User: An arginine juts from a helix of my target, B-cell lymphoma/leukemia 10, toward a nanobody binder.

The target is: MEPTALSLTEEDLTEVKKDALENLRVYLCEKIIAERHFDHLRAKKILSREDTEEISCRTSSRKRAGKLLDYLQENPKGLDTLVESIRREKTQNFLIQKITDEVLKLRNIKLEHLKGKAS

The starting nanobody is: EVQLVESGGGLVQPGGSLTLSCAASGSTFSTLNMAWYRQAPGKKRELVAEIFSSGLIIYMDSVKGRFTISRDNAKNSVYLQMNSLRAEDTAVYYCAASKITRDEYEIKHWGQGTLVTVSS

Backbone model:
């Protein structure tokens, strides 16, 4: 009997990360202070100067965080780089655990779905 | 209790490569965040790379693009592929297992370390 366990493709992982950000959107918009992450995200080429200007134009912290998440969802490295920035900033490490738990949950759901298809 | 055993350290020339391995004992490996730290003589121990239980990865700036961290939950192992090594990479490298609770980054277990020396 051949094992049916499969690893996720890069495309699957990108989808999982995008979904995790969307599932956590309300929570992250409440907690993230977008401008704290601009320098790191620009240095890593996740955001352009123009992107940070568009985010900064939003009139509340919640709206700025939401716009930031919009940009991160569309970049395959966006979530990883945000996590790097949170880890370096050190005051909101609980966000990393929340993100990690959601990504793991969605990865596991995706893997179980693929196991059902691979038979 | 989790025990961590590093291997793969040694002497290498600048520009060379090494692969560090860390084998974990214990049934909870897949739920732990795993990291490599290093400590050069006279310096503080510093984070090199971390791979979270979800597979999310972070690197310190000076190693990004040169080092690759990975994990294999079936083998309870974490790896650090080190390429384009430089003299400043010389250090004792430690495997670490951690969890984050209530804003605290808690290292639950450390390995004993493996020495990497980069010299001509």
């Amino acid at each position: 009997m051949e094992p049916t366990a499969l690893s996720l493709t890069e495309e699957d992982l990108t989808e999982v990360k995008k979904d995790a950000l969307e599932n956590l959107r309300v929570y992250l918009c409440e907690k993230i202070i977008a401008e704290r992450h601009f320098d790191h995200l620009r240095a890593k080429k996740i955001l352009s100067r123009e992107d940070t200007e568009e985010i900064s134009c939003r009139t509340s912290s919640r709206k700025r965080a939401g716009k930031l998440l919009d940009y991160l969802q569309e970049n395959p490295k966006g979530l990883d780089t945000l996590v790097e920035s949170i880890r370096r900033e050190k005051t909101q490490n609980f966000l990393i655990q929340k993100i990690t738990d959601e990504v793991l949950k969605l990865r596991n759901i995706k893997l179980e779905h693929l196991k059902g298809k691979a038979s | 209790e989790v025990q961590l055993v590093e291997s793969g350290g040694g002497l290498v020339q600048p520009g060379g490569s090494l692969t560090l391995s860390c084998a974990a004992s214990g049934s909870t490996f897949s739920t732990l965040n795993m990291a490599w730290y290093r400590q050069a003589p006279g310096k503080k121990r510093e984070l090199v790379a971390e791979i979270f239980s979800s597979g999310l990865i972070i690197y310190m700036d000076s190693v990004k693009g040169r080092f690759t961290i990975s994990r294999d939950n079936a083998k309870n192992s974490v790896y650090l592929q080190m390429n384009s090594l430089r003299a400043e990479d010389t250090a004792v490298y430690y495997c670490a297992a951690s969890k984050i609770t209530r804003d605290e980054y808690e290292i639950k277990h450390w390995g004993q370390g493996t020495l990497v020396t980069v010299s001509s």

How do they meet?

Expert: Every structure and effect on binding here is a computer prediction, not a measurement. Numbering each chain sequentially, without an antibody scheme, that arginine is target R87, which meets binder Y37, E50 and Y105. The binder's CDR2 loop lies across the target's helices, while CDR3 reaches toward target F94.

User: Explain what S54T does to binding.

Expert: It is predicted to impair binding. In CDR2, S54 rests against target T100, V103 and L104, its backbone hydrogen-bonding to R107. Threonine yields no reliable pose, perhaps because its branched side chain crowds that spot.

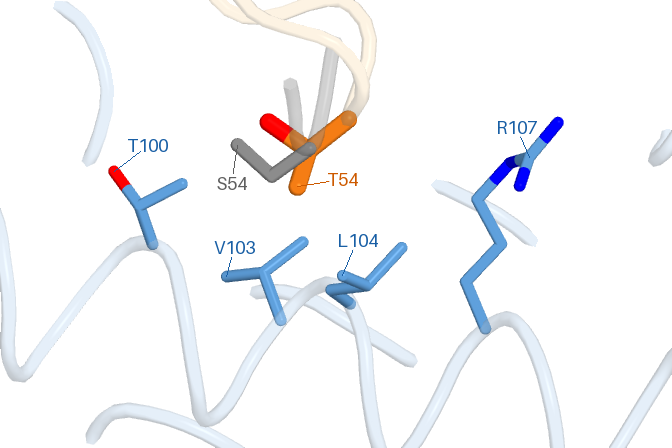
S54T beside target T100, V103, L104 and R107, with the old side chain gray, the new orange and target residues blue. Only one of the repeated predictions is pictured each time, with dashes for its possible hydrogen bonds; only those that persist from model to model count as bonds in the text.

User: With L56D/D103Q, would the binder hold on more firmly?

Expert: No, far less firmly in the prediction. Binder L56 contacts target K17, L79 and D80, and binder D103 touches target F94. Aspartate at 56 may sacrifice packing and repel target D80, though neither replacement is tested alone.

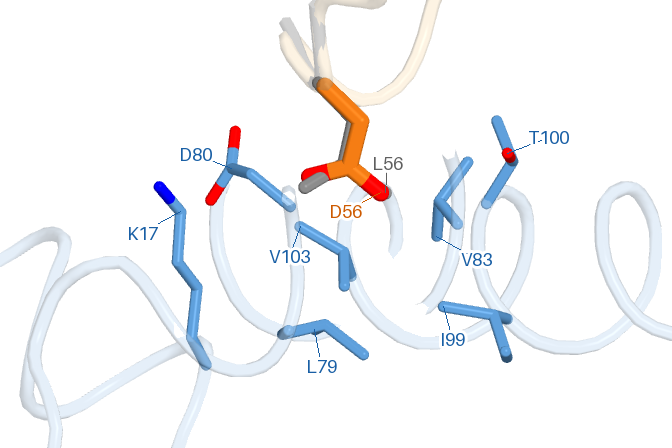
L56D overlaid on the earlier pose, near target K17, L79 and D80.

User: Is T31S/S54E an upgrade over the best design so far?

Expert: No, it's a predicted downgrade, with no dependable pose. T31, in CDR1, has no steady target contact, so suspicion falls on fitting a long, charged glutamate into serine's place.

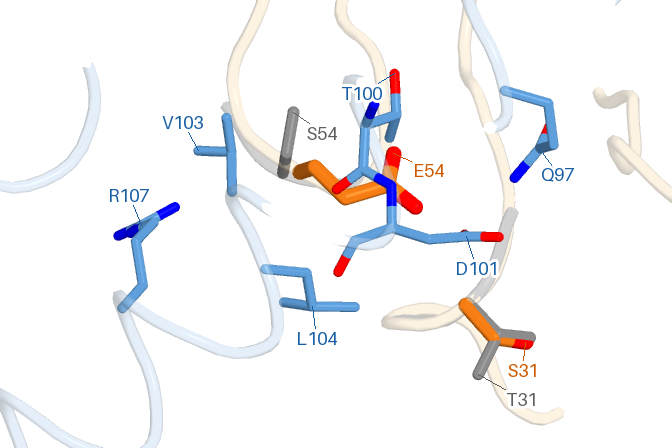
T31S/S54E overlaid on the earlier pose, near target T100, V103, L104 and R107.

User: Is S54E/I100P something I'd regret ordering?

Expert: Probably; modelled binding gets worse. In CDR3, I100 lies against target N93, I96 and Q97. Proline could distort that loop, but its effect can't be separated from glutamate's.

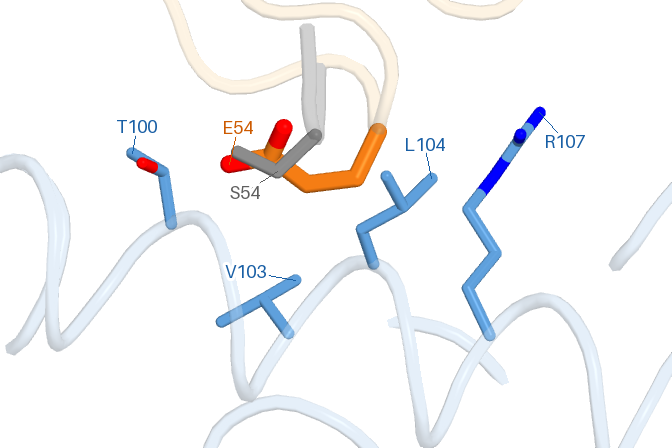
S54E beside target T100, V103, L104 and R107.

User: Before I order I58R, does it hurt binding?

Expert: Yes, predicted binding suffers badly. I58, in CDR2, nestles against target V83, E84 and R87. Arginine plausibly brings too much bulk and a positive charge beside R87.

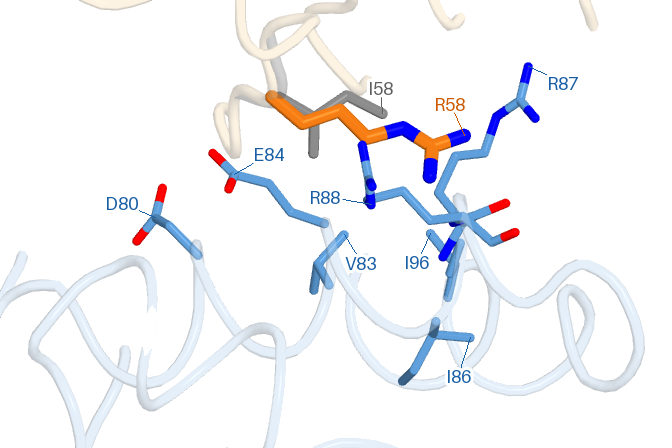
I58R overlaid on the earlier pose, near target V83, E84 and R87.

User: What does I57H/I58A do to affinity?

Expert: Nothing meaningful; computed affinity holds steady, so the starting design stays. Position 57 only grazes the target either way. Alanine keeps target E84 but loses V83 and R87. New hydrogen bonds, from binder N33 and S54 to target Q97 and T100 respectively, may compensate.

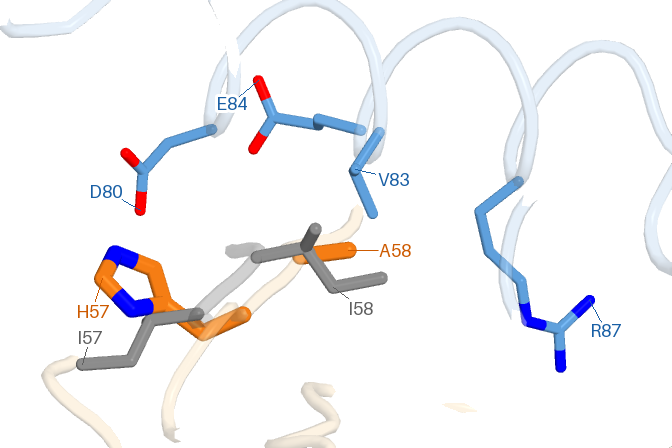
I57H/I58A beside target D80, V83, E84 and R87.

User: Explain what E104D/Y105G does to binding.

Expert: It greatly enhances predicted binding, becoming the best design so far. In CDR3, E104 has no steady contact, whereas the shorter D104 settles against target Q92, N93 and F94, hydrogen-bonding to the backbone of the latter two. Target R87 loses binder Y105 and Y37 but gains a salt bridge with E106, despite binder K108 nearby. Glycine's flexibility may let the loop adopt this arrangement, though the replacements share the credit.

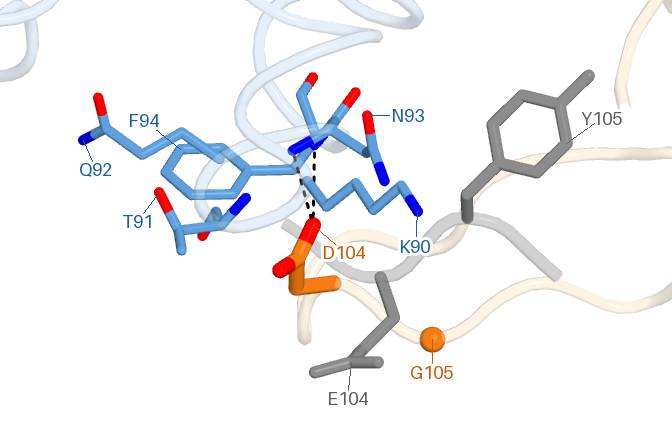
E104D/Y105G near target Q92, N93 and F94, with the old binder overlaid on the new pose.

User: Would adding F52T/T101I make it hold more firmly?

Expert: No, the expected hold is far weaker. In CDR2, F52 covers target V83, I96 and T100, while binder T101 merely brushes target F94. Losing the aromatic ring over that hydrophobic patch is the likelier cause.

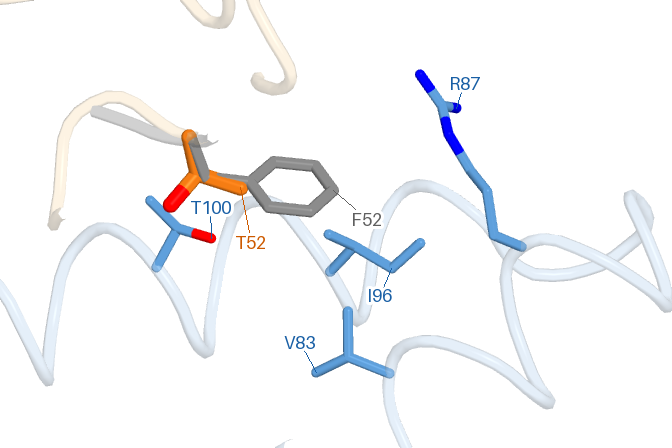
F52T overlaid on the earlier pose, near target V83, R87, I96 and T100.

User: Is F52W/I58R an upgrade?

Expert: No, it's a steep predicted downgrade, without a convincing pose. I58R, beside target E84 and R87, is already harmful alone, so this variant says little about whether tryptophan fits phenylalanine's place.

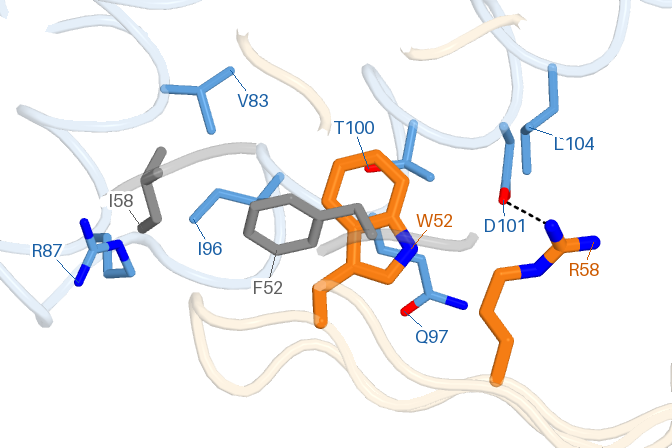
F52W/I58R beside target V83, R87, I96 and T100.

User: Would I regret ordering G55L?

Expert: Probably; computed binding gets much worse. In CDR2, G55 skims target R107, and leucine presses against it. That contact alone doesn't explain the loss.

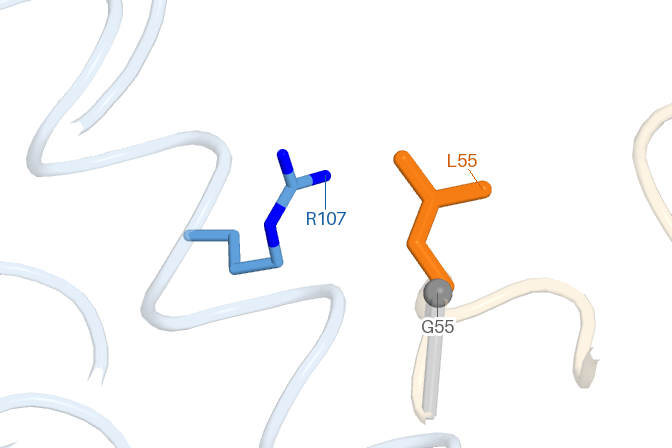
G55L beside target R107.

User: Before S54E/G55L goes on the order sheet, does it hurt binding?

Expert: No, it is actually predicted to help, and both replacements join the best design so far. E54 trades serine's packing for a salt bridge with target R107. L55 now reaches target L13 and V103 as well as R107, and its backbone hydrogen-bonds to K17. Binder L56 leaves target K17 and gains I99.

Each replacement appears in losing variants without the other, which suggests cooperation: the salt bridge may position the loop so that leucine finds hydrophobic partners.

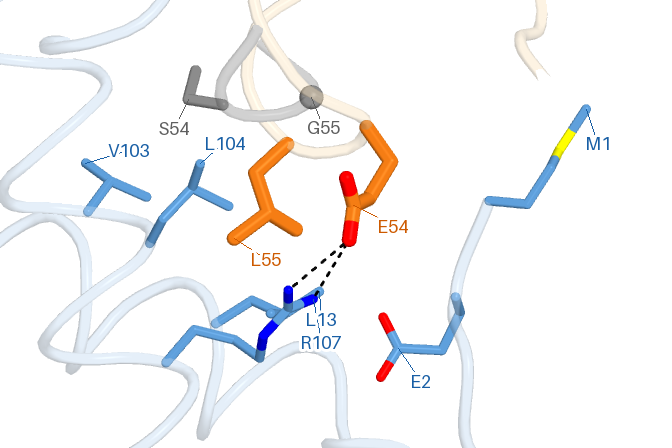
S54E/G55L near target L13, V103 and R107, with the old binder overlaid on the new pose.

User: What does E54D/L56Q do to affinity?

Expert: It sharply lowers predicted affinity. Aspartate may be too short to bridge to target R107, and polar glutamine may poorly replace leucine against target I99 and T100. With no trustworthy pose, either could be responsible.

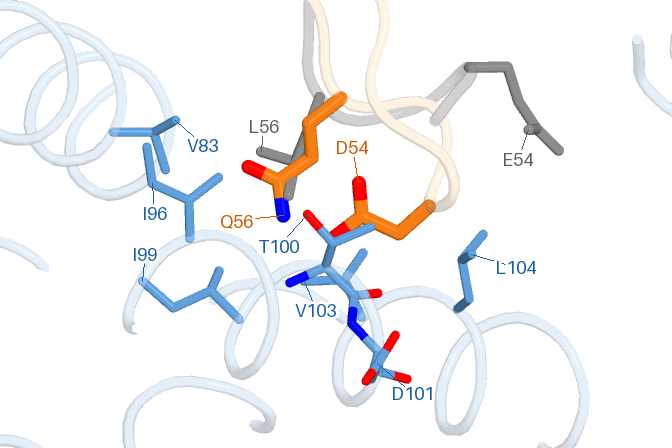
E54D/L56Q overlaid on the earlier pose, near target I99, T100 and V103.

User: Explain what I100L does to binding.

Expert: It enhances modelled binding and is carried forward. I100 by now touches target N93 and F94; leucine instead meets I96, perhaps a better hydrophobic match. The backbone of binder G105 gains a hydrogen bond to target R87, although D104 loses its bonds to the target's backbone.

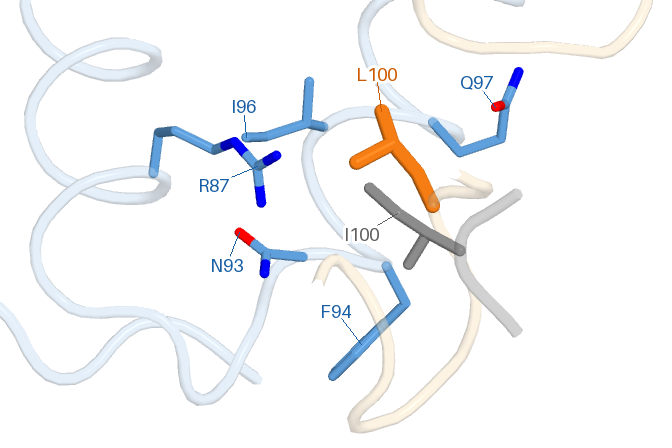
I100L beside target R87, N93, F94 and I96.

User: With F52N, would the binder grip more firmly?

Expert: No, far less firmly, by prediction. F52 sits against target V83, R87 and I96, and small, polar asparagine presumably can't cover that surface. This single replacement directly supports the ring's importance.

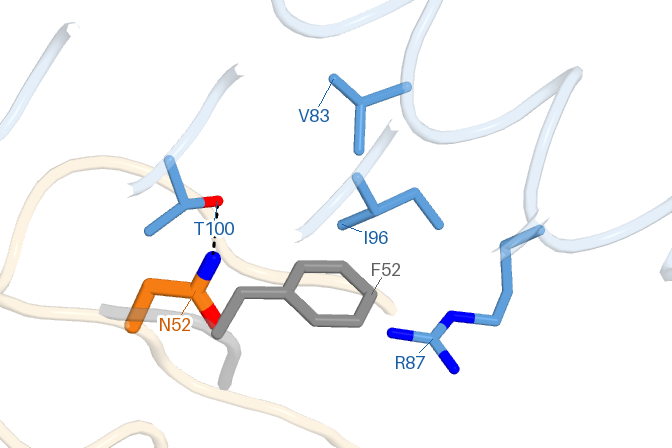
F52N beside target V83, R87, I96 and T100.

User: Is L55D/I58T an upgrade?

Expert: No, it's a large computed downgrade, with no settled pose. Aspartate puts charge where leucine meets target L13 and V103, and threonine shortens the side chain facing target E84 and R87. Since an earlier variant tolerates alanine at 58, L55D is the stronger suspect.

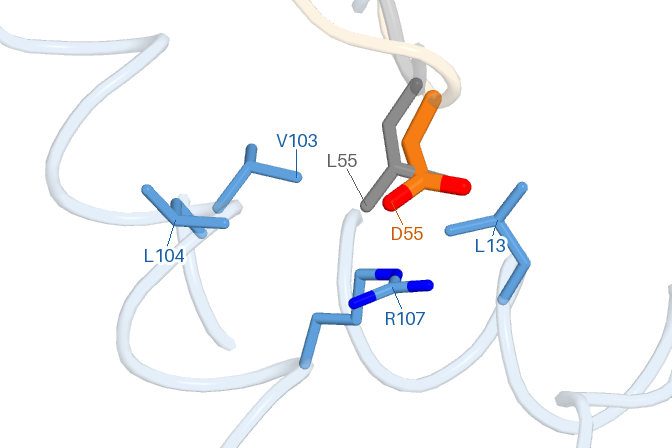
L55D beside target L13, V103, L104 and R107.

User: Is E54S/T101S something I'd regret ordering?

Expert: Probably; predicted binding gets far worse. Serine at 54 returns to target T100, V103 and L104, giving up the R107 salt bridge. The pose shifts, and binder L55 loses target L13. Position 101 only grazes target F94 either way, so the result fits the idea that E54 and L55 work together.

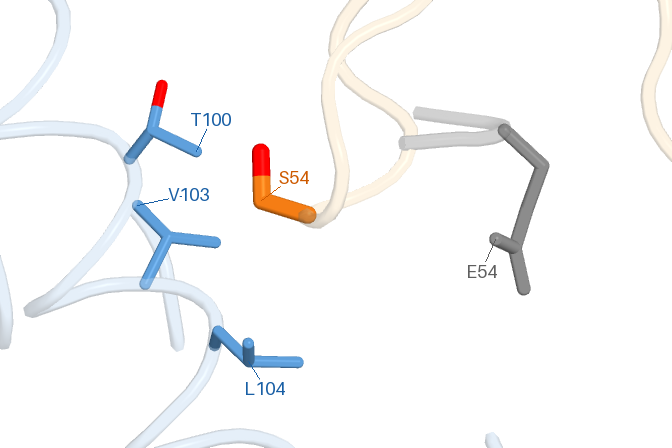
E54S near target T100, V103 and L104, with the old binder overlaid on the new pose.

User: Which design is best overall?

Expert: The one carrying S54E/G55L/I100L/E104D/Y105G, predicted to bind far better than the start, with a confidently modelled interface.

Its sequence is: EVQLVESGGGLVQPGGSLTLSCAASGSTFSTLNMAWYRQAPGKKRELVAEIFSELLIIYMDSVKGRFTISRDNAKNSVYLQMNSLRAEDTAVYYCAASKLTRDDGEIKHWGQGTLVTVSS

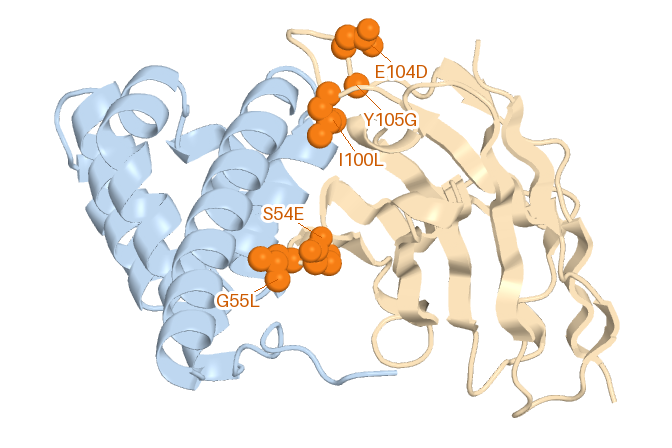
The final complex, with the target pale blue, the binder pale orange and side chains that differ from the start as orange spheres.

User: What does this target want from a binder?

Expert: The predictions favor a hydrophobic center: F52 against target V83 and I96, L100 also against I96, L56 against target I99 and T100, and I58 alongside target E84 and R87. Around it, binder E50, D61 and K64 form salt bridges with target R87, K44 and E84 respectively, though no variant tests them.

They also favor two pairs. In CDR2, glutamate at 54 bridges to target R107 while leucine at 55 reaches target L13 and V103. In CDR3, aspartate at 104 comes with glycine at 105.

They disfavor small polar residues at 52, arginine at 58, and either E54 or L55 without its partner. Less certainly, because those variants carry other changes, they argue against polar or charged replacements for the leucines at 55 and 56.